# Editing an antibody Fv against a DUF4440 domain-containing protein

An aspartate in a short loop between two strands marks this site on a DUF4440 domain-containing protein from Burkholderiaceae. Alanines flank it, and the wider surface mixes arginines with aliphatic and aromatic side chains. All structures and binding effects described here are computed predictions, not laboratory measurements.

Target sequence: MQEDFQQAVEAIERVRCEATLGDDWTTLAQIFSNELAFVHSTGYVHDKIGYLDFLRTRVKTLRISRPASPTCKIMRGGVLVFGPIDQQMERRADAGIVNVSGWTTQLWTRNDNAWKLIHQQSTRRSE

Starting Fv: VH: EVQLQESGPGLVKPSETLSLTCTVSGFSLTQYAVSWVRQPPGKGLEWLGVMTVSSRAAYNSVFKSRLTISKDNSKNQVSLKLSSVTAADTAVYYCARPGDEYDPRYYWGQGTLVTVSS VL: DIVLTQSPDSLAVSLGERATINCRASESLYADGINYLHWFQQKPGQPPKLLIYRASTRLSGIPDRFSGSGSRTDFTLTISSLQAEDVAVYYCHQSLNRPPTFGGGTKVEIK

Computed backbone of the complex, before any changes:
């Protein structure tokens, strides 16, 4: 349970990052819970449909990486994932660049033997 | 200090190709996109297109059939070519860098007038 | 394409008086908590200069007599006390959808 859950969540977080970078909406839709709350570093909140639409129509992700391995905490009902993330996005309208160096806090839940992201919170890293 | 500067011929004959170069300094074309915007004399601003960080161009559909934007990252240059020009293409041509999350300023070149005349 | 309609086309205002410029968008510019509407000032022989971004946020270094308001489709630029250096053409600009577009401009003069 403990190490298997941590390894599974670390793997699916890598898949989430790769799918975001590759515009793989099908994989992202499978990963996201229908109850997803995605809180951007700007403070704006999307649900699952809103966030998928944002990625498809508003920004193109050019780079996404984790400069350090996230901490995973296994809890009743899920896995909390905390760590730094770096993202570079391009606005689709004018090609303006948005750079985010942030902290993410994620909650992953397991439904029917599939891991789903139910919450992601991003805060700008002061560094 | 971010700077953009347009250069190229100020006079182009009808039916020929308008060709301009934007030279940038203070940033890399691998980090930021550069747009082309023009302004006919006494008229408003028209967005022509953009050279993206990934070296793909995107165009205003009005100009798409005649417009080519390219870049050379090592020379810090973005080029504009507009084919089959007419008097309606007489304008001041600007290159510009869109703002980002931390500095919303649009950085503009000083502009260069291109006159299409026989 | 999102059409931006500015009014009036020109405006003559006495020195020290209020100037008001309107911009109407053909569709809402509000998305993701942001109004993607910006205001530029352009003086003769110069490139445009950003004054207000995201409808209401004044760029650092811009005098506080400039303010922006409005949301979605209806936006206003206000110069509370017109100065001689404010004689220029003012443009609204949207960055929500490609192609980014500009309003037709409003020429502001001293009466």
């Amino acid at each position: 349970m403990q190490e298997d859950f941590q390894q599974a969540v670390e793997a699916i977080e890598r898949v989430r990052c790769e799918a975001t970078l590759g515009d793989d909406w099908t994989t992202l839709a499978q990963i996201f819970s229908n109850e997803l709350a995605f809180v951007h570093s700007t403070g704006y909140v999307h649900d699952k449909i809103g966030y998928l639409d944002f990625l498809r129509t508003r920004v193109k992700t050019l780079r996404i990486s984790r400069p350090a391995s996230p901490t995973c905490k296994i809890m009743r009902g899920g896995v909390l994932v905390f760590g730094p993330i770096d993202q570079q996005m391009e606005r689709r309208a004018d090609a303006g660049i948005v750079n985010v160096s942030g902290w993410t806090t994620q909650l992953w839940t397991r439904n029917d033997n599939a891991w789903k992201l139910i919450h992601q919170q991003s805060t700008r890293r002061s560094e | 200090e971010v700077q953009l500067q347009e250069s190229g011929p100020g006079l182009v004959k009808p039916s020929e190709t308008l060709s301009l170069t934007c030279t940038v300094s203070g940033f890399s074309l691998t980090q930021y996109a550069v747009s082309w915007v023009r302004q006919p004399p006494g008229k408003g601003l028209e967005w022509l297109g953009v050279m993206t960080v990934s070296s793909r161009a995107a165009y205003n559909s009005v100009f798409k059939s005649r417009l080519t934007i390219s870049k050379d990252n090592s020379k810090n240059q973005v080029s504009l070519k507009l084919s089959s020009v007419t008097a309606a293409d007489t304008a001041v041509y600007y290159c510009a860098r869109p703002g980002d999350e931390y500095d919303p300023r649009y950085y503009w070149g000083q502009g260069t007038l291109v006159t299409v005349s026989s | 394409d999102i059409v931006l309609t500015q009014s009036p086309d020109s405006l003559a205002v006495s020195l020290g008086e209020r100037a008001t410029i309107n911009c109407r968008a053909s569709e809402s510019l509000y998305a993701d908590g942001i109004n993607y509407l910006h205001w530029f000032q352009q003086k003769p022989g110069q490139p445009p200069k950003l004054l207000i971004y995201r409808a209401s946020t004044r760029l650092s270094g811009i005098p506080d007599r400039f303010s922006g308001s409005g949301s979605r489709t209806d936006f206003t630029l206000t110069i509370s006390s017109l100065q001689a250096e404010d004689v220029a053409v003012y443009y609204c600009h949207q960055s929500l959808n490609r192609p980014p577009t500009f309003g037709g401009g409003t020429k502001v003069e001293i009466k």

Binder residues are labelled VH or VL and numbered sequentially along each chain, not by an antibody scheme. In the starting model, VH covers target Glu90, Arg91 and Ala95 through Val98. VL CDR-L3 meets the target's Arg92–Asp94 loop and helical Arg58, while VL Asp32 lies against target Tyr44, His46 and Phe54. Each round modifies the working design, meaning the best design so far.

## Round 1: VH positions 50 and 53

With VH p.Val50Ile and p.Val53Phe in CDR-H2, the binder likely ranks far below the starting design. Beforehand, VH Val50 rests on target Ala95, and VH Val53 on target Leu62 and Ile97. The variant cannot be placed reliably, so its contacts are unknown. Both edits add bulk where valine already reaches the target, which suggests crowding at one or both sites. Neither is kept.

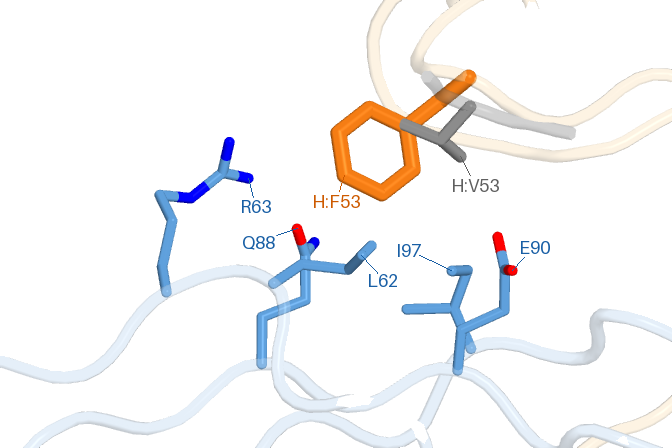
VH p.Val53Phe is overlaid on the earlier pose, with the old side chain gray, the new one orange, and target Leu62, Glu90 and Ile97 among the residues in blue. Dashes in these pictures mark polar contacts in a single prediction; a bond that most other predictions lack is treated as absent in the text.

## Round 2: VH position 50 and VL position 97

Combining VH p.Val50Trp with VL p.Asn97Leu gives a large predicted affinity loss. No dependable complex emerges. An indole may be too large for the space that VH Val50 fills beside target Ala95. In CDR-L3, leucine also removes an amide that grazes target Arg58 and Ala93. Either edit could be responsible, and both are dropped.

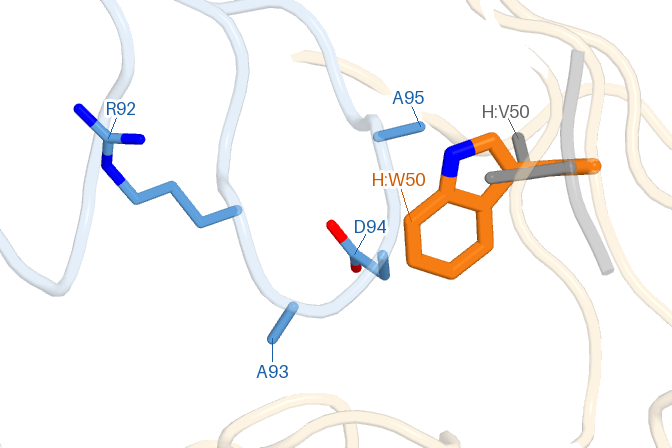
VH p.Val50Trp is shown with target Arg92, Ala93, Asp94 and Ala95.

## Round 3: VL position 96

With VL p.Leu96Tyr, the modelled association with the target seems to improve. This CDR-L3 residue keeps both its backbone hydrogen bond to target Arg58 and its packing there. A flat aromatic ring with a polar hydroxyl plausibly suits arginine better than a branched aliphatic chain does. The gain comes despite VH Val53 losing contact with target Leu62, and VL Tyr96 enters the working design.

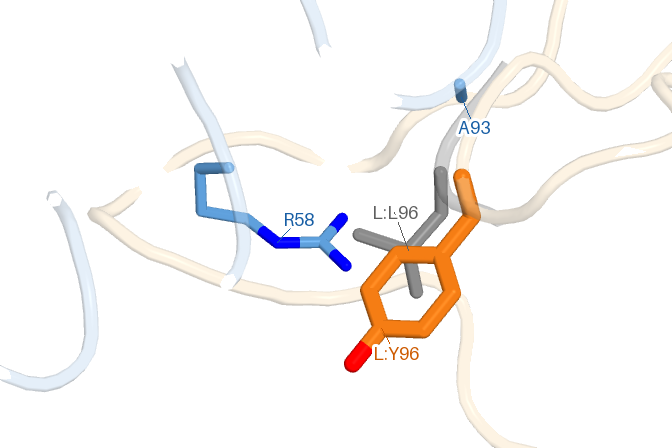
VL p.Leu96Tyr is shown with target Arg58 and Ala93.

## Round 4: VH positions 35, 53 and 102 and VL position 32

With VH p.Ser35Met, p.Val53Ala and p.Tyr102Phe plus VL p.Asp32Pro, the binder likely ranks far below the working design. Before editing, VH Ser35 skims target Asp94, VH Val53 meets target Ile97, and VH Tyr102 lies on target Asn99 and Arg124. VL Asp32 contacts target Tyr44 and Phe54. Reduced packing from alanine or a proline-constrained CDR-L1 could contribute, but the variant has no trustworthy pose to examine. All four edits are discarded.

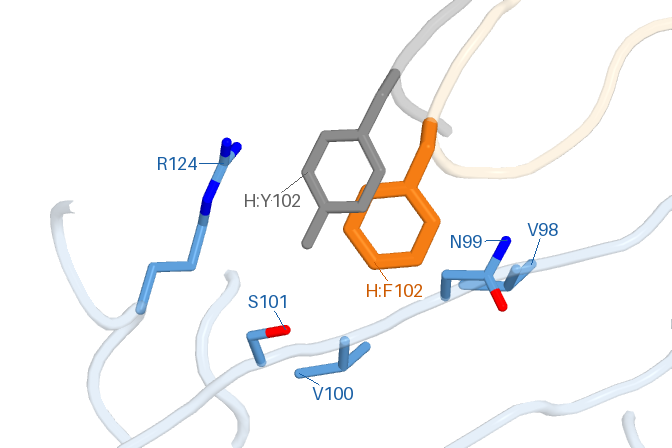
VH p.Tyr102Phe is overlaid on the earlier pose near target Val98, Asn99 and Arg124.

## Round 5: VH positions 52 and 102

The variant carrying VH p.Thr52Val and p.Tyr102Val shows a large predicted affinity loss. Its placement is uncertain. Valine preserves the shape of VH Thr52 but removes a hydroxyl beside target Glu90, possibly leaving that carboxylate in less favorable surroundings. The CDR-H3 edit removes the ring that contacts target Asn99 and Arg124. The two effects cannot be separated, and the working design stands.

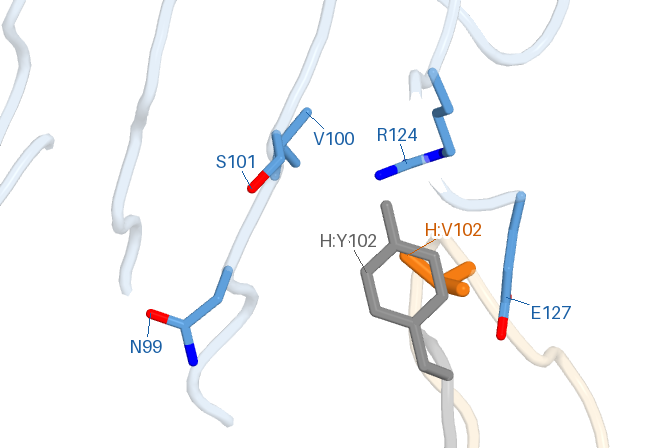
VH p.Tyr102Val is shown with target Asn99, Val100 and Arg124.

## Round 6: VH position 54

With VH p.Ser54Asn, the modelled association seems to deteriorate sharply. The CDR-H2 serine has no consistent partner, whereas asparagine hydrogen-bonds to the backbone of target Gly43 and Val45 and packs against the latter. The pose shifts and VH Tyr102 reaches target Thr42, but VH Ala33 and Val50 leave target Ala95, and VH Thr52 leaves target Glu90. The new bonds apparently do not repay the lost central packing, so serine stays.

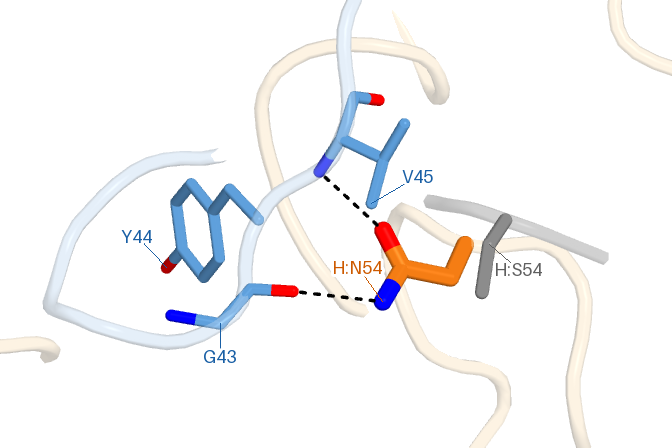
VH p.Ser54Asn is shown with target Gly43, Tyr44 and Val45, with the earlier binder overlaid on the new pose.

## Round 7: VH position 52 and VL position 32

With VH p.Thr52Leu and VL p.Asp32Leu, the binder likely ranks far below the working design. Each edit replaces a small polar side chain with a larger hydrophobic one, facing target Glu90 in the first case and target Tyr44 and Phe54 in the second. No reliable pose results. Together with rounds 4 and 5, this suggests that the original polar residues matter, although neither position is tested alone. Both edits are rejected.

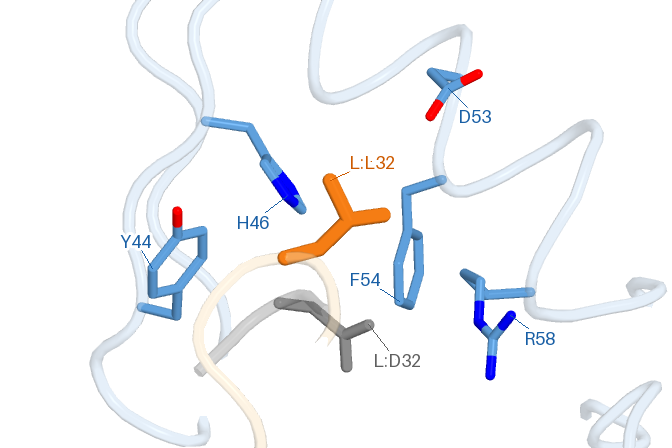
VL p.Asp32Leu is shown with target Tyr44, His46 and Phe54.

## Round 8: VH position 98 and VL position 100

Pairing VH p.Pro98Val with VL p.Pro100Leu gives a predicted affinity gain. In CDR-H3, proline only brushes target Arg91, Asp94 and Gly96, while valine packs against Asp94. In CDR-L3, leucine retains the contact with target Asp94 and adds Ala93. Closer enclosure of the target loop may explain the gain, even though VL Arg54 now approaches the like-charged target Arg91 and VH Tyr102 loses its packing on target Asn99. Both edits are carried forward and share the credit.

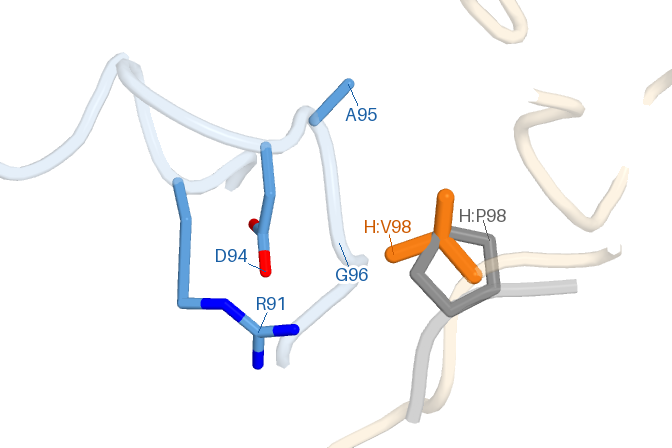
VH p.Pro98Val is shown with target Arg91, Asp94, Ala95 and Gly96.

## Round 9: VL positions 36 and 100

With VL p.Tyr36Phe and p.Leu100Phe, the computed association seems to deteriorate greatly. VL Tyr36 in CDR-L1 lightly touches target Arg58, and its edit removes a hydroxyl. VL Leu100 already fits against target Ala93 and Asp94, where a rigid ring may be too bulky. Without a credible model of the complex, both explanations remain tentative. Neither edit is retained.

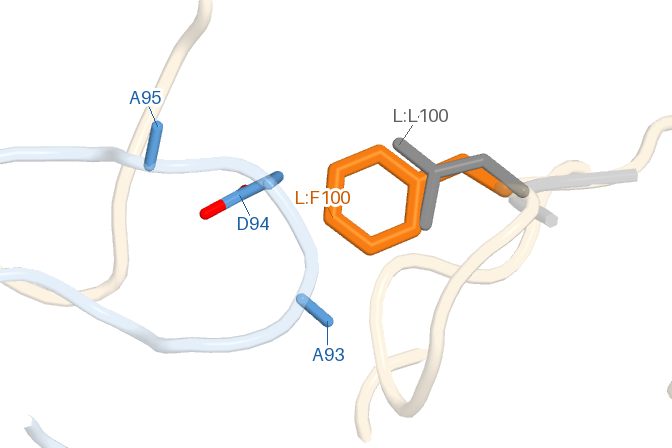
VL p.Leu100Phe is overlaid on the earlier pose beside target Ala93, Asp94 and Ala95.

## Round 10: VH position 58

With VH p.Ala58Phe, the binder likely ranks alongside the working design. Neither side chain at this CDR-H2 position makes a lasting target contact. Elsewhere, VH Thr52 gains packing on target Ala95, while hydrogen bonds from VL Asn97 to target Arg58 and from VL Arg98 to the target Ala93 backbone disappear. These indirect changes may offset each other, and alanine remains.

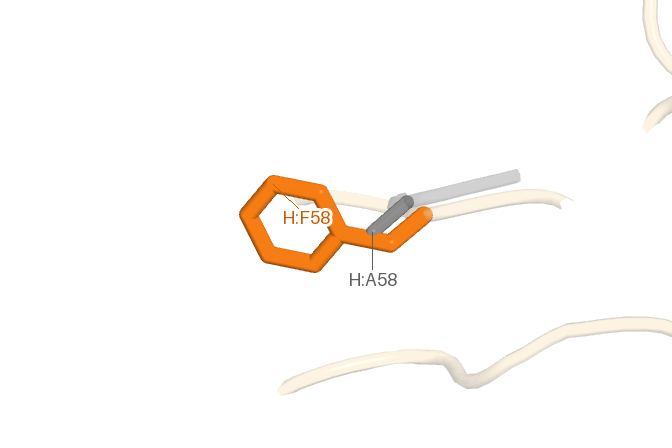
VH p.Ala58Phe is shown with no target residue near enough to draw.

## Round 11: VH position 100 and VL position 96

The variant with VH p.Asp100Leu and VL p.Tyr96Trp shows a predicted affinity loss. In CDR-H3, leucine packs against target Ile97, which aspartate scarcely reaches. Tryptophan preserves the backbone hydrogen bond and packing with target Arg58. VH Glu101 gains a salt bridge to target Arg91, and VH Thr52 meets target Ala95. However, VH Val98 loses its packing on target Asp94, as does VL Asp32 on target Phe54. These losses may outweigh the additions, and the pair is set aside.

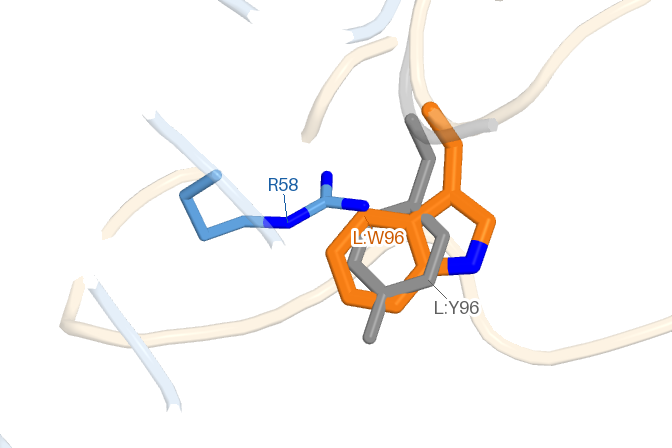
VL p.Tyr96Trp is shown with target Arg58.

## Round 12: VH positions 53 and 100–102

With VH p.Val53Ile, p.Asp100Ser, p.Glu101Asn and p.Tyr102Thr, the modelled association seems to improve. VH Ile53, one carbon larger than valine, keeps target Ile97 and regains target Leu62. VH Ser100 settles against target Ile97. Like the glutamate it replaces, VH Asn101 contacts target Val98 and hydrogen-bonds to the target Asn99 backbone, but it adds a backbone-to-backbone bond with target Ile97.

VH Thr102 gives up marginal contacts with target Asn99 and Arg124, and VL Tyr36 now packs against target Arg58. Smaller CDR-H3 side chains plausibly let the loop lie closer along the target strand. All four edits join the working design, with their separate contributions unresolved.

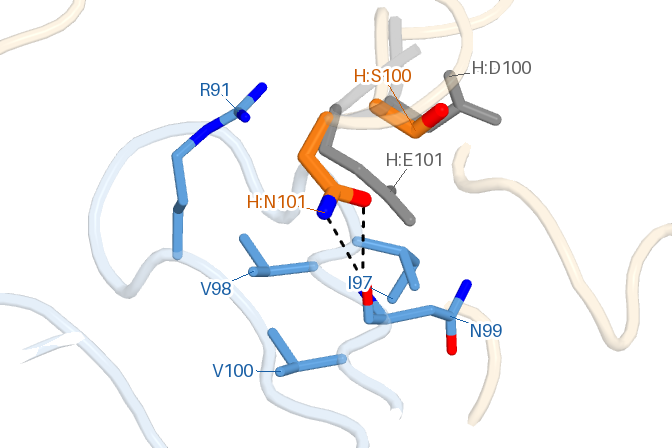
VH p.Glu101Asn and p.Asp100Ser are shown with target Arg91, Ile97, Val98 and Asn99.

## Round 13: VH positions 98 and 99

With VH p.Val98Tyr and p.Gly99Phe, the binder likely ranks below the working design. Tyrosine still contacts target Asp94, and phenylalanine adds packing on target Arg91 while keeping the backbone hydrogen bond to it. These local contacts do not explain the decline. Two rings in CDR-H3 may disturb the wider fit, since VL Tyr36 loses its packing on target Arg58. Neither edit is adopted.

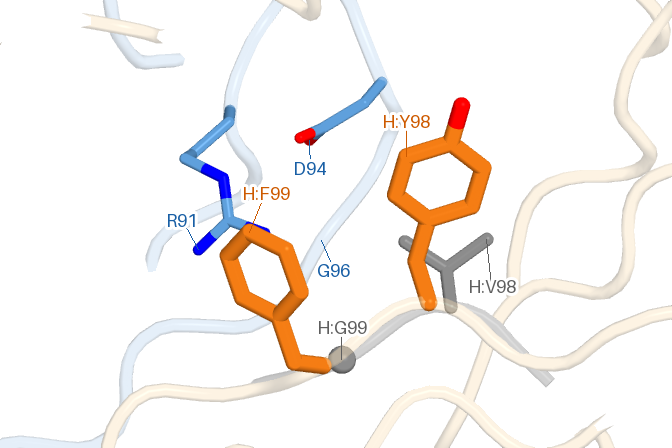
VH p.Gly99Phe and p.Val98Tyr are shown with target Arg91, Asp94 and Gly96.

## Round 14: VH position 106

The edit VH p.Tyr106Lys leaves predicted affinity about level. This CDR-H3 tyrosine only grazes target Asp94, and lysine finds no stable partner despite carrying the opposite charge to that aspartate. The position appears peripheral, and the working design is unchanged.

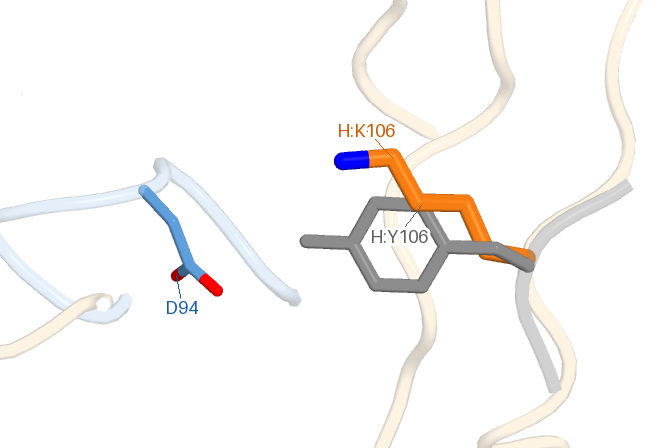
VH p.Tyr106Lys is shown with target Asp94.

## The resulting design

The best design is that of round 12, which is predicted to bind far better than the start and has a confidently modelled interface. It carries VH p.Val53Ile, p.Pro98Val, p.Asp100Ser, p.Glu101Asn and p.Tyr102Thr, with VL p.Leu96Tyr and p.Pro100Leu.

Final Fv: VH: EVQLQESGPGLVKPSETLSLTCTVSGFSLTQYAVSWVRQPPGKGLEWLGVMTISSRAAYNSVFKSRLTISKDNSKNQVSLKLSSVTAADTAVYYCARVGSNTDPRYYWGQGTLVTVSS VL: DIVLTQSPDSLAVSLGERATINCRASESLYADGINYLHWFQQKPGQPPKLLIYRASTRLSGIPDRFSGSGSRTDFTLTISSLQAEDVAVYYCHQSYNRPLTFGGGTKVEIK

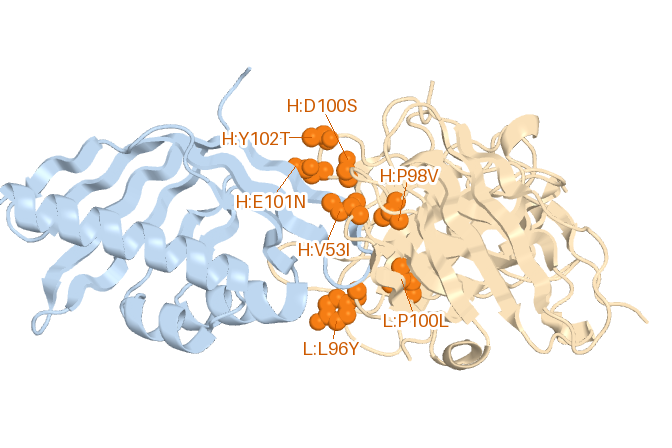
The final complex is shown with the target pale blue, the binder pale orange and side chains that differ from the start as orange spheres.

## What the target wants from a binder

The predictions favor enclosing target Ala93–Ala95 with small to medium aliphatic side chains: VH Ala33, Val50 and Val98, and VL Leu100. Around them, VL Arg98 hydrogen-bonds to the target loop's backbone, and the VH Gly99 backbone bonds to target Arg91. Along the adjoining strand, the models favor VH Ile53 across target Leu62 and Ile97, and compact polar residues at VH 100–102, with backbone pairing from VH Asn101.

Target Arg58 is best served by VL Tyr96, the only gain traced to a single edit, supported by VL Tyr36 and Asn97. Small polar residues appear worth keeping at VH Thr52, beside target Glu90, and at VL Asp32, which hydrogen-bonds to target His46.

The predictions discourage extra bulk at VH 50, aromatic rings at VH 53, 98 and 99 or VL 100, and nonpolar replacements at VH 52 or VL 32, although all these cautions rest on combined edits. They also disfavor new contacts that come at the cost of packing around target Asp94 and Ala95.